# Substitutions in an antibody against a Streptomyces ANTAR domain

The starting design was an antibody Fv, a paired heavy and light variable domain, set against a largely helical site on a Streptomyces ANTAR domain-containing protein.

Target: MAQPSHSAEPVDVGAGSDPGVELVQLRRAMRSRGTIDLARGVLMAAFALTPENAWTALVMTSQHTNIKLHRVAQQVVDSVGGVPLPQQVQKRLSAAVAHLASVDGEAGPERDGAAPR

Starting design: VH: QVQLQESGPGLVKPSETLSLTCTVSGGSNGPILSSWIRQPPGKGLEWIGYINVWWFTLYNPSLKSRVTISVDTAKNQFSLNLNSVTAADTAVYYCARRGYDVSPSSGQSEVFAVWGQGTPVTVSS VL: DIVMTQSPLSLPVTPGEPASMSCRSSQSLLSSDGNSYLDWYLQKPGQSPQLLIYLASNRASGVSDRFSGSGSGTNFTLKISRVEAEDVGVYYCMQTFQAPHTFGPGTKVDIK

Predicted complex (target, then binder):
Amino acid sequence: MAQPSHSAEPVDVGAGSDPGVELVQLRRAMRSRGTIDLARGVLMAAFALTPENAWTALVMTSQHTNIKLHRVAQQVVDSVGGVPLPQQVQKRLSAAVAHLASVDGEAGPERDGAAPR
Amino acid sequence: QVQLQESGPGLVKPSETLSLTCTVSGGSNGPILSSWIRQPPGKGLEWIGYINVWWFTLYNPSLKSRVTISVDTAKNQFSLNLNSVTAADTAVYYCARRGYDVSPSSGQSEVFAVWGQGTPVTVSS
Amino acid sequence: DIVMTQSPLSLPVTPGEPASMSCRSSQSLLSSDGNSYLDWYLQKPGQSPQLLIYLASNRASGVSDRFSGSGSGTNFTLKISRVEAEDVGVYYCMQTFQAPHTFGPGTKVDIK
């Protein structure tokens, strides 16, 4: 479903229920959850993660990049279509996955697998 | 239809580096993992590690950082280097890809896995 | 590391009869999505492994419906409803719940 342009509109939550405002807020919430779920699926495939660890990796990446969670998720989803994952997101995501692997077991922290040996 | 083929020397001397290459042919879909697995003679399978689409690598701790997996996208290849080999590294080495494909009948994602034919490697003087 | 065990290690079978084998993990492979992260592979003689079952119970594309997987958590079963000669080989379970990914020791299926 295409993202509408209503994301920039401020919403007033205090003055009685406006059905139009409530509908916009609901649509935004539904889109954000759908995108996050898709991004979790991408990470599960790309890193062989459980859904829990894919969620945690997204959250950690959002926290360490200071990019909102739904935007990190959208960048992950867009990367399947060929849009490059932003370098800071890719770096922080890889670090998050490596951290999760070290808590469960040993992991290789090197991001660039082409490093000389 | 994805196909994988391992290549590299079948005999490696102790203390040297084992280098293998996996050549990928055919189409690919979505996020994929490119993995190396080995099977010592008469024994089971041991996961070595993987490299993904963003060049993230994860290795089996049992190989004590002797392992490097890398990608050459121009040649559609990924490779394994295993340093300081001993007789315990004698095995058949497989490359494999695991990923997801959308089922035509259900529209839902399906897991797929394709393995190369395997290449025997002997570590001996 | 998650230790995978399989039983029996050797399974003589008669063509046309059912066969069953089990796999056990040292810790739960069950995730909050309700899936258990357990795959089954068959390695026929002289061949590389091929995927039969993923996420404990889903048949891979092109796999005969004679094969079925079941189980959850720590106990898993692979069944063959009617064994055929082409089913001979070693059956491995593998967990992808956490790294390192680990395989069971295999169940060798042979014709009696």

Numbering runs sequentially along each chain, and antibody residues are marked heavy or light. All structures and outcomes here were computed, and none was checked by experiment.

Heavy CDR-H1 and CDR-H2 gathered around target Ala45, Ala46 and Phe47, with CDR-H2 reaching on to the helix bearing target Gln90 to Ala101. The light chain lay mainly against target Thr50, Pro51 and Glu52. Each step was made on the incumbent, the best design so far, and compared with it.

## Step 1: heavy Tyr59Trp

Heavy Tyr59Trp was predicted to be severely damaging. This CDR-H2 tyrosine had no steady target contact, yet the variant could not be placed reliably. The contacts offered no explanation.

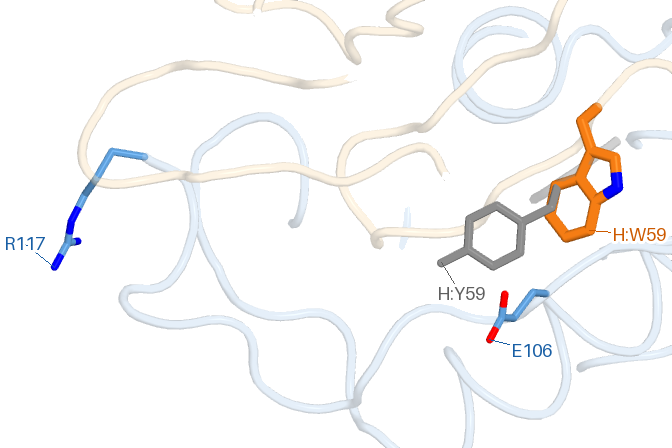
Heavy Tyr59Trp near target Glu106 and Arg117, with the old side chain gray, the new one orange and target residues blue. Throughout, dashed lines are the polar contacts of just the one model drawn; the text counts only contacts that most of the models share.

## Step 2: heavy Phe56Arg

Heavy Phe56Arg was also predicted to do great damage. The CDR-H2 phenylalanine had rested on target Phe47, Ser94, Val97 and Ala98, and arginine left the binding mode uncertain. This mostly nonpolar patch probably offered little to compensate a charge.

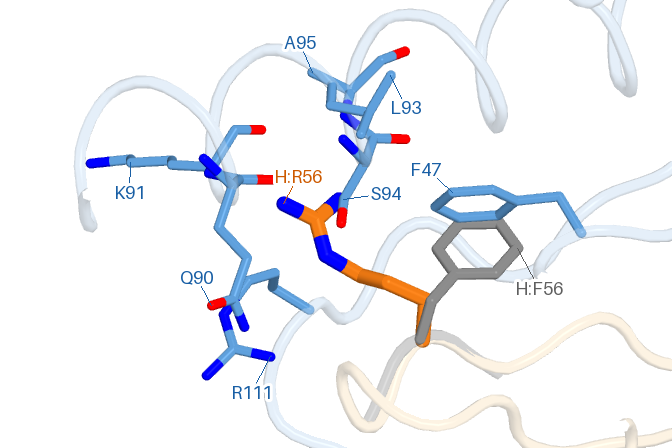
Heavy Phe56Arg overlaid on the earlier pose, near target Phe47, Leu93 and Ser94.

## Step 3: heavy Tyr50Phe

The prediction for heavy Tyr50Phe was plainly damaging. In CDR-H2, the tyrosine had lain against target Phe47 and hydrogen-bonded to its backbone. Phenylalanine, lacking only the hydroxyl, gave no dependable pose, which suggests that the bond mattered.

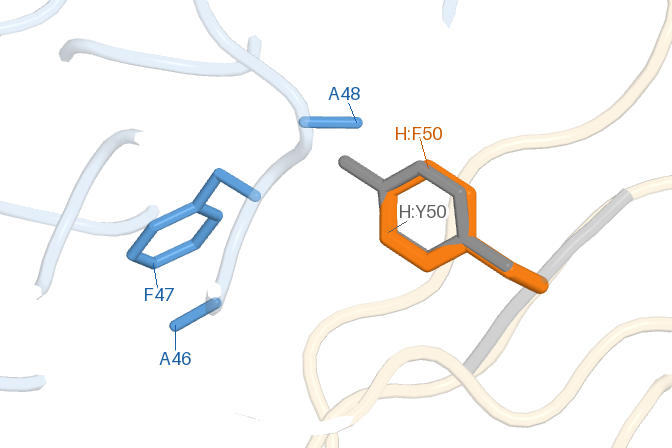
Heavy Tyr50Phe overlaid on the earlier pose, beside target Ala46, Phe47 and Ala48.

## Step 4: light Ser31Ala

Light Ser31Ala was predicted to be advantageous and became the incumbent. The CDR-L1 serine had touched target Pro51 and hydrogen-bonded to target Glu52. Alanine gave up that bond but, in a shifted pose, met both target Thr50 and Pro51. Nonpolar contact may have been worth more here than a hydrogen bond competing with water.

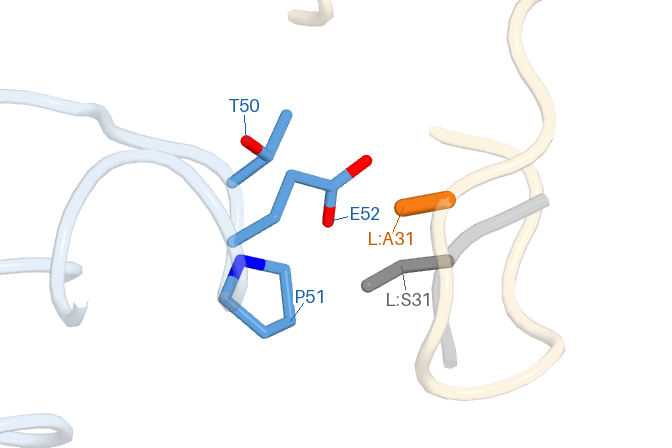
Light Ser31Ala with target Thr50, Pro51 and Glu52.

## Step 5: heavy Trp54Ser

Heavy Trp54Ser was predicted to be highly damaging. This CDR-H2 tryptophan had covered target Leu43, Ala46, Phe47, Leu85 and Gln90, while its backbone hydrogen-bonded to the glutamine. No convincing pose emerged with serine, presumably too small and polar to cover that surface.

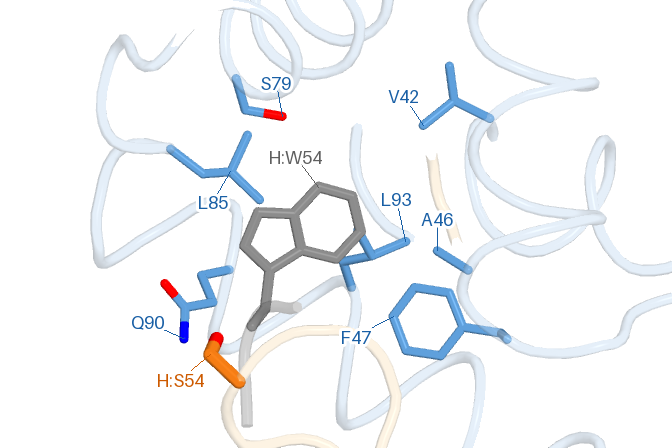
Heavy Trp54Ser overlaid on the earlier pose, near target Ala46, Phe47, Leu85 and Gln90.

## Step 6: heavy Tyr50Arg

For heavy Tyr50Arg, the predicted damage was severe, and the pose was unresolved. Arginine can donate hydrogen bonds, but it is charged and flexible. Together with step 3, this suggests that target Phe47 suited a ring and a precisely held hydroxyl.

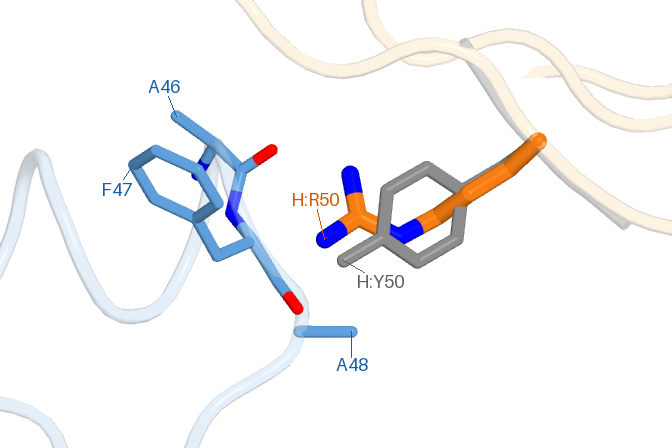
Heavy Tyr50Arg overlaid on the earlier pose, beside target Ala46, Phe47 and Ala48.

## Step 7: heavy Pro31Gly

Heavy Pro31Gly was predicted to be very damaging. The CDR-H1 proline had sat against target Val42, Ala45 and Ala46, whereas glycine held no steady contact. As the pose moved, heavy Ile32 reached target Ala46, but heavy Trp54 lost its bond to target Gln90 and heavy Phe56 left target Val97 and Ala98. Proline probably supplied loop rigidity as well as packing.

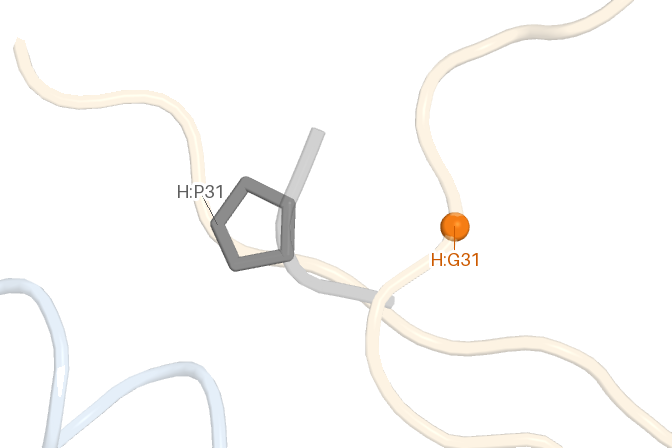
Heavy Pro31Gly, with the old binder overlaid on the new pose and no target residue near enough to draw.

## Step 8: heavy Phe56Tyr

Heavy Phe56Tyr proved strongly damaging in the prediction. Tyrosine kept target Phe47, Ser94 and Val97 but lost Ala98. The pose shifted, separating heavy Leu33 from target Phe47 and heavy Leu58 from target Ala101. Like arginine, tyrosine added length and polarity that this patch apparently accommodated poorly.

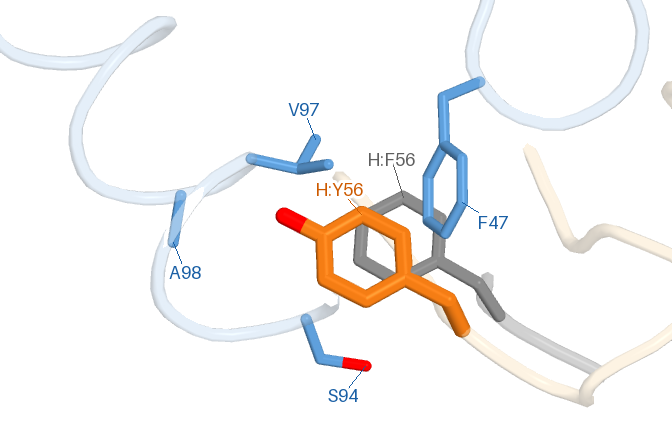
Heavy Phe56Tyr with target Phe47, Ser94, Val97 and Ala98.

## Step 9: heavy Leu58Gln and heavy Asp101Met

Together, heavy Leu58Gln and heavy Asp101Met were predicted to be badly damaging. The CDR-H2 leucine had touched target Ala101, while the CDR-H3 aspartate had no lasting target contact. The variant had no trustworthy pose. Losing a nonpolar contact is a plausible cause, but the two substitutions could not be separated.

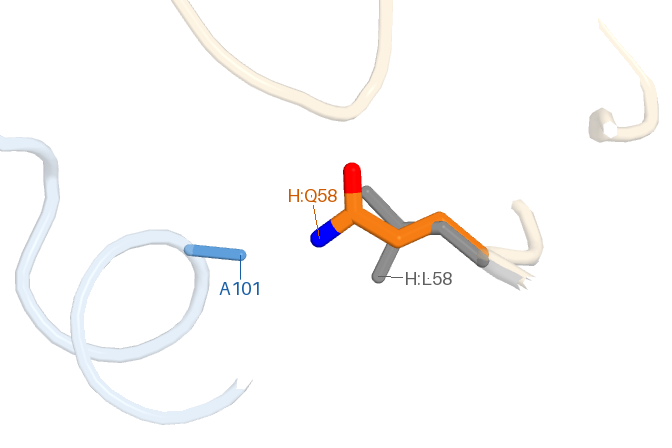
Heavy Leu58Gln overlaid on the earlier pose, beside target Ala101.

## Step 10: heavy Ile32Phe

Heavy Ile32Phe was predicted to be strongly advantageous and took over as the incumbent. The CDR-H1 isoleucine had made no steady target contact, and phenylalanine only grazed target Ala45 and Ala46 in an altered pose. Such faint contact hardly explains the gain, although the ring may have helped shape the loop.

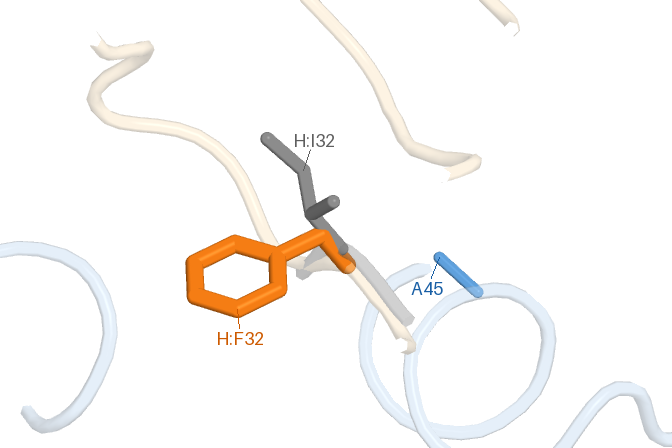
Heavy Ile32Phe near target Ala45.

## Step 11: heavy Pro31Ser and light Ser32Thr

Severe damage was predicted for heavy Pro31Ser with light Ser32Thr. The proline had by then been lying against target Val42, Ala45 and Val80, and the CDR-L1 serine's backbone had bonded to target Glu52. The variant's placement was uncertain. Step 7 makes losing proline a suspect, but threonine may also have contributed.

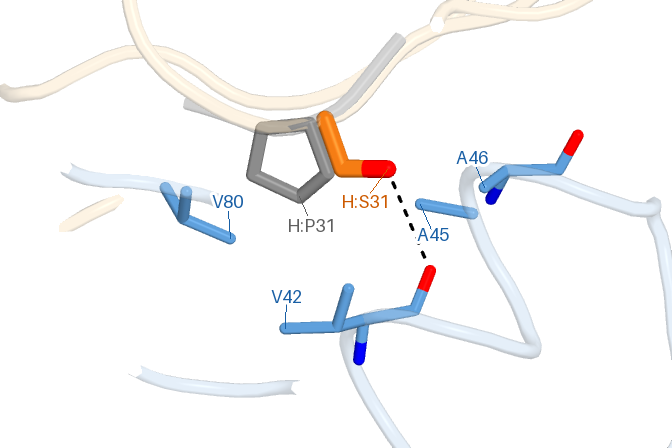
Heavy Pro31Ser with target Val42, Ala45, Ala46 and Val80.

## Step 12: heavy Asn52Phe

Heavy Asn52Phe was predicted to be seriously damaging. The CDR-H2 asparagine had nestled against target Ala46 and hydrogen-bonded to its backbone. Phenylalanine yielded no clear pose, probably because its side chain could not make that bond and needed more room.

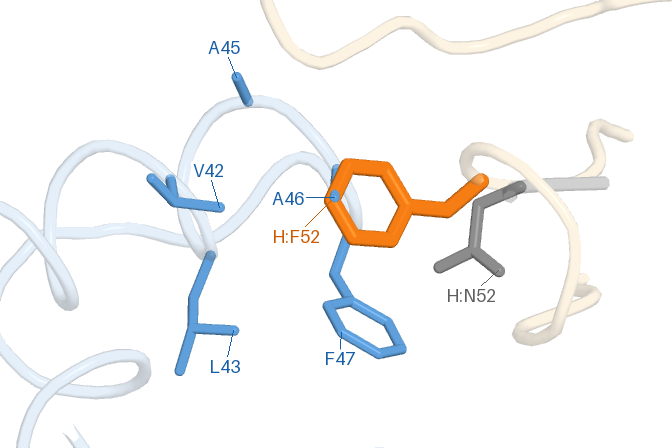
Heavy Asn52Phe overlaid on the earlier pose, near target Ala45, Ala46 and Phe47.

## Step 13: light Asp33Leu

With light Asp33Leu, the predicted effect was very damaging. Leucine touched target Pro51 just as the CDR-L1 aspartate had, though the pose changed. That retained contact did not account for the loss.

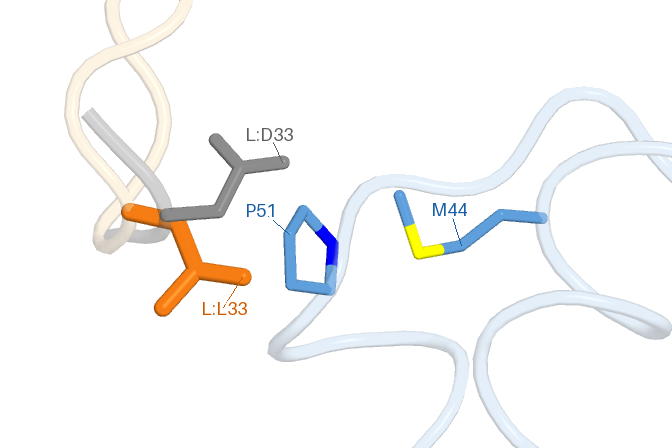
Light Asp33Leu with target Met44 and Pro51.

## Step 14: heavy Phe32Ala

Heavy Phe32Ala was predicted to be sharply damaging. The faint contact with target Ala45 and Ala46 disappeared, and the pose moved. Phenylalanine had now outdone both isoleucine and alanine, consistent with a structural role for its ring.

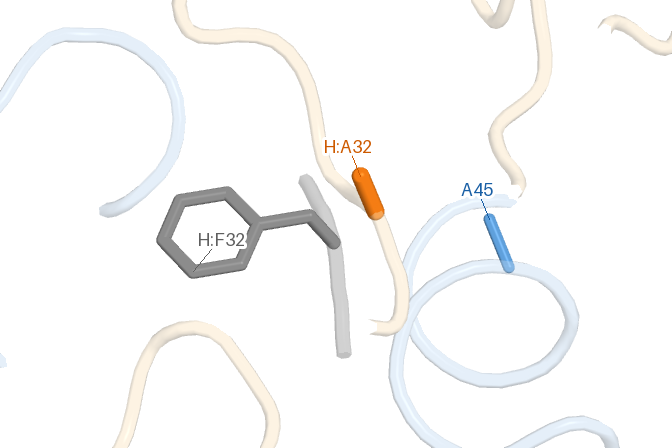
Heavy Phe32Ala near target Ala45.

## Step 15: light Asp33Ile

Light Asp33Ile was likewise predicted to be highly damaging. Isoleucine, like leucine, kept the contact with target Pro51 in a displaced pose. Aspartate often stabilizes turns, so both hydrophobic replacements may have disturbed CDR-L1, though the contacts did not show this.

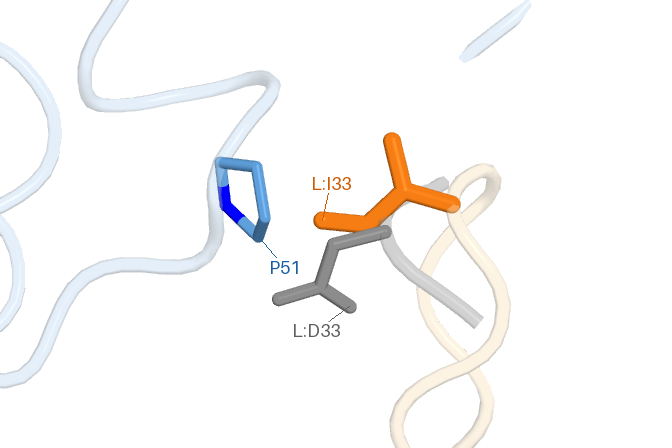
Light Asp33Ile beside target Pro51, with the old binder overlaid on the new pose.

## Step 16: light Tyr37Phe and light Phe97Tyr

Light Tyr37Phe and light Phe97Tyr were jointly predicted to be advantageous, and both were kept. In CDR-L1, the tyrosine had touched only target Pro51, while phenylalanine also reached target Met44 and Thr50 as the pose adjusted. In CDR-L3, the new tyrosine retained the contact with target Thr50. Shedding a hydroxyl may have allowed closer packing at light position 37, but neither substitution was tried alone.

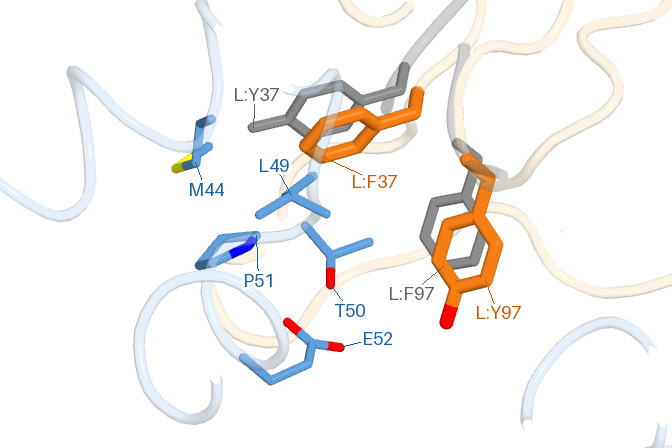
Light Tyr37Phe and light Phe97Tyr with target Met44, Leu49, Thr50, Pro51 and Glu52.

## The resulting design

The best design carried heavy Ile32Phe with light Ser31Ala, Tyr37Phe and Phe97Tyr. Its interface was confidently modelled and predicted to be far better than the starting one.

Final design: VH: QVQLQESGPGLVKPSETLSLTCTVSGGSNGPFLSSWIRQPPGKGLEWIGYINVWWFTLYNPSLKSRVTISVDTAKNQFSLNLNSVTAADTAVYYCARRGYDVSPSSGQSEVFAVWGQGTPVTVSS VL: DIVMTQSPLSLPVTPGEPASMSCRSSQSLLASDGNSFLDWYLQKPGQSPQLLIYLASNRASGVSDRFSGSGSGTNFTLKISRVEAEDVGVYYCMQTYQAPHTFGPGTKVDIK

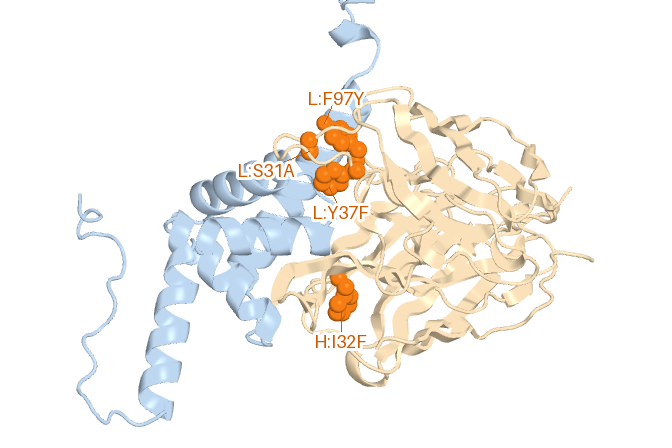
The final complex, with the target pale blue, the binder pale orange and side chains that differ from the start as orange spheres.

## What this target wants

The predictions favored a CDR-H2 fitted closely around target Ala46 and Phe47. Heavy Tyr50 and Asn52 supplied hydrogen bonds to the target backbone, heavy Trp54 a broad aromatic surface, and heavy Phe56 a nonpolar ring against the helix bearing target Val97. In CDR-H1, they favored rigid proline at heavy position 31 and phenylalanine at 32.

Around target Thr50 and Pro51, they favored small, nonpolar light Ala31, the native-to-the-start light Asp33, and the pairing of light Phe37 with Tyr97.

They argued against removing the backbone-bonding side chains, shrinking heavy Trp54 or Phe32, loosening heavy Pro31, adding polarity at heavy position 56, or putting branched hydrophobic residues at light position 33. Even heavy Tyr59, with no steady target contact, was predicted to be best left alone rather than enlarged to tryptophan.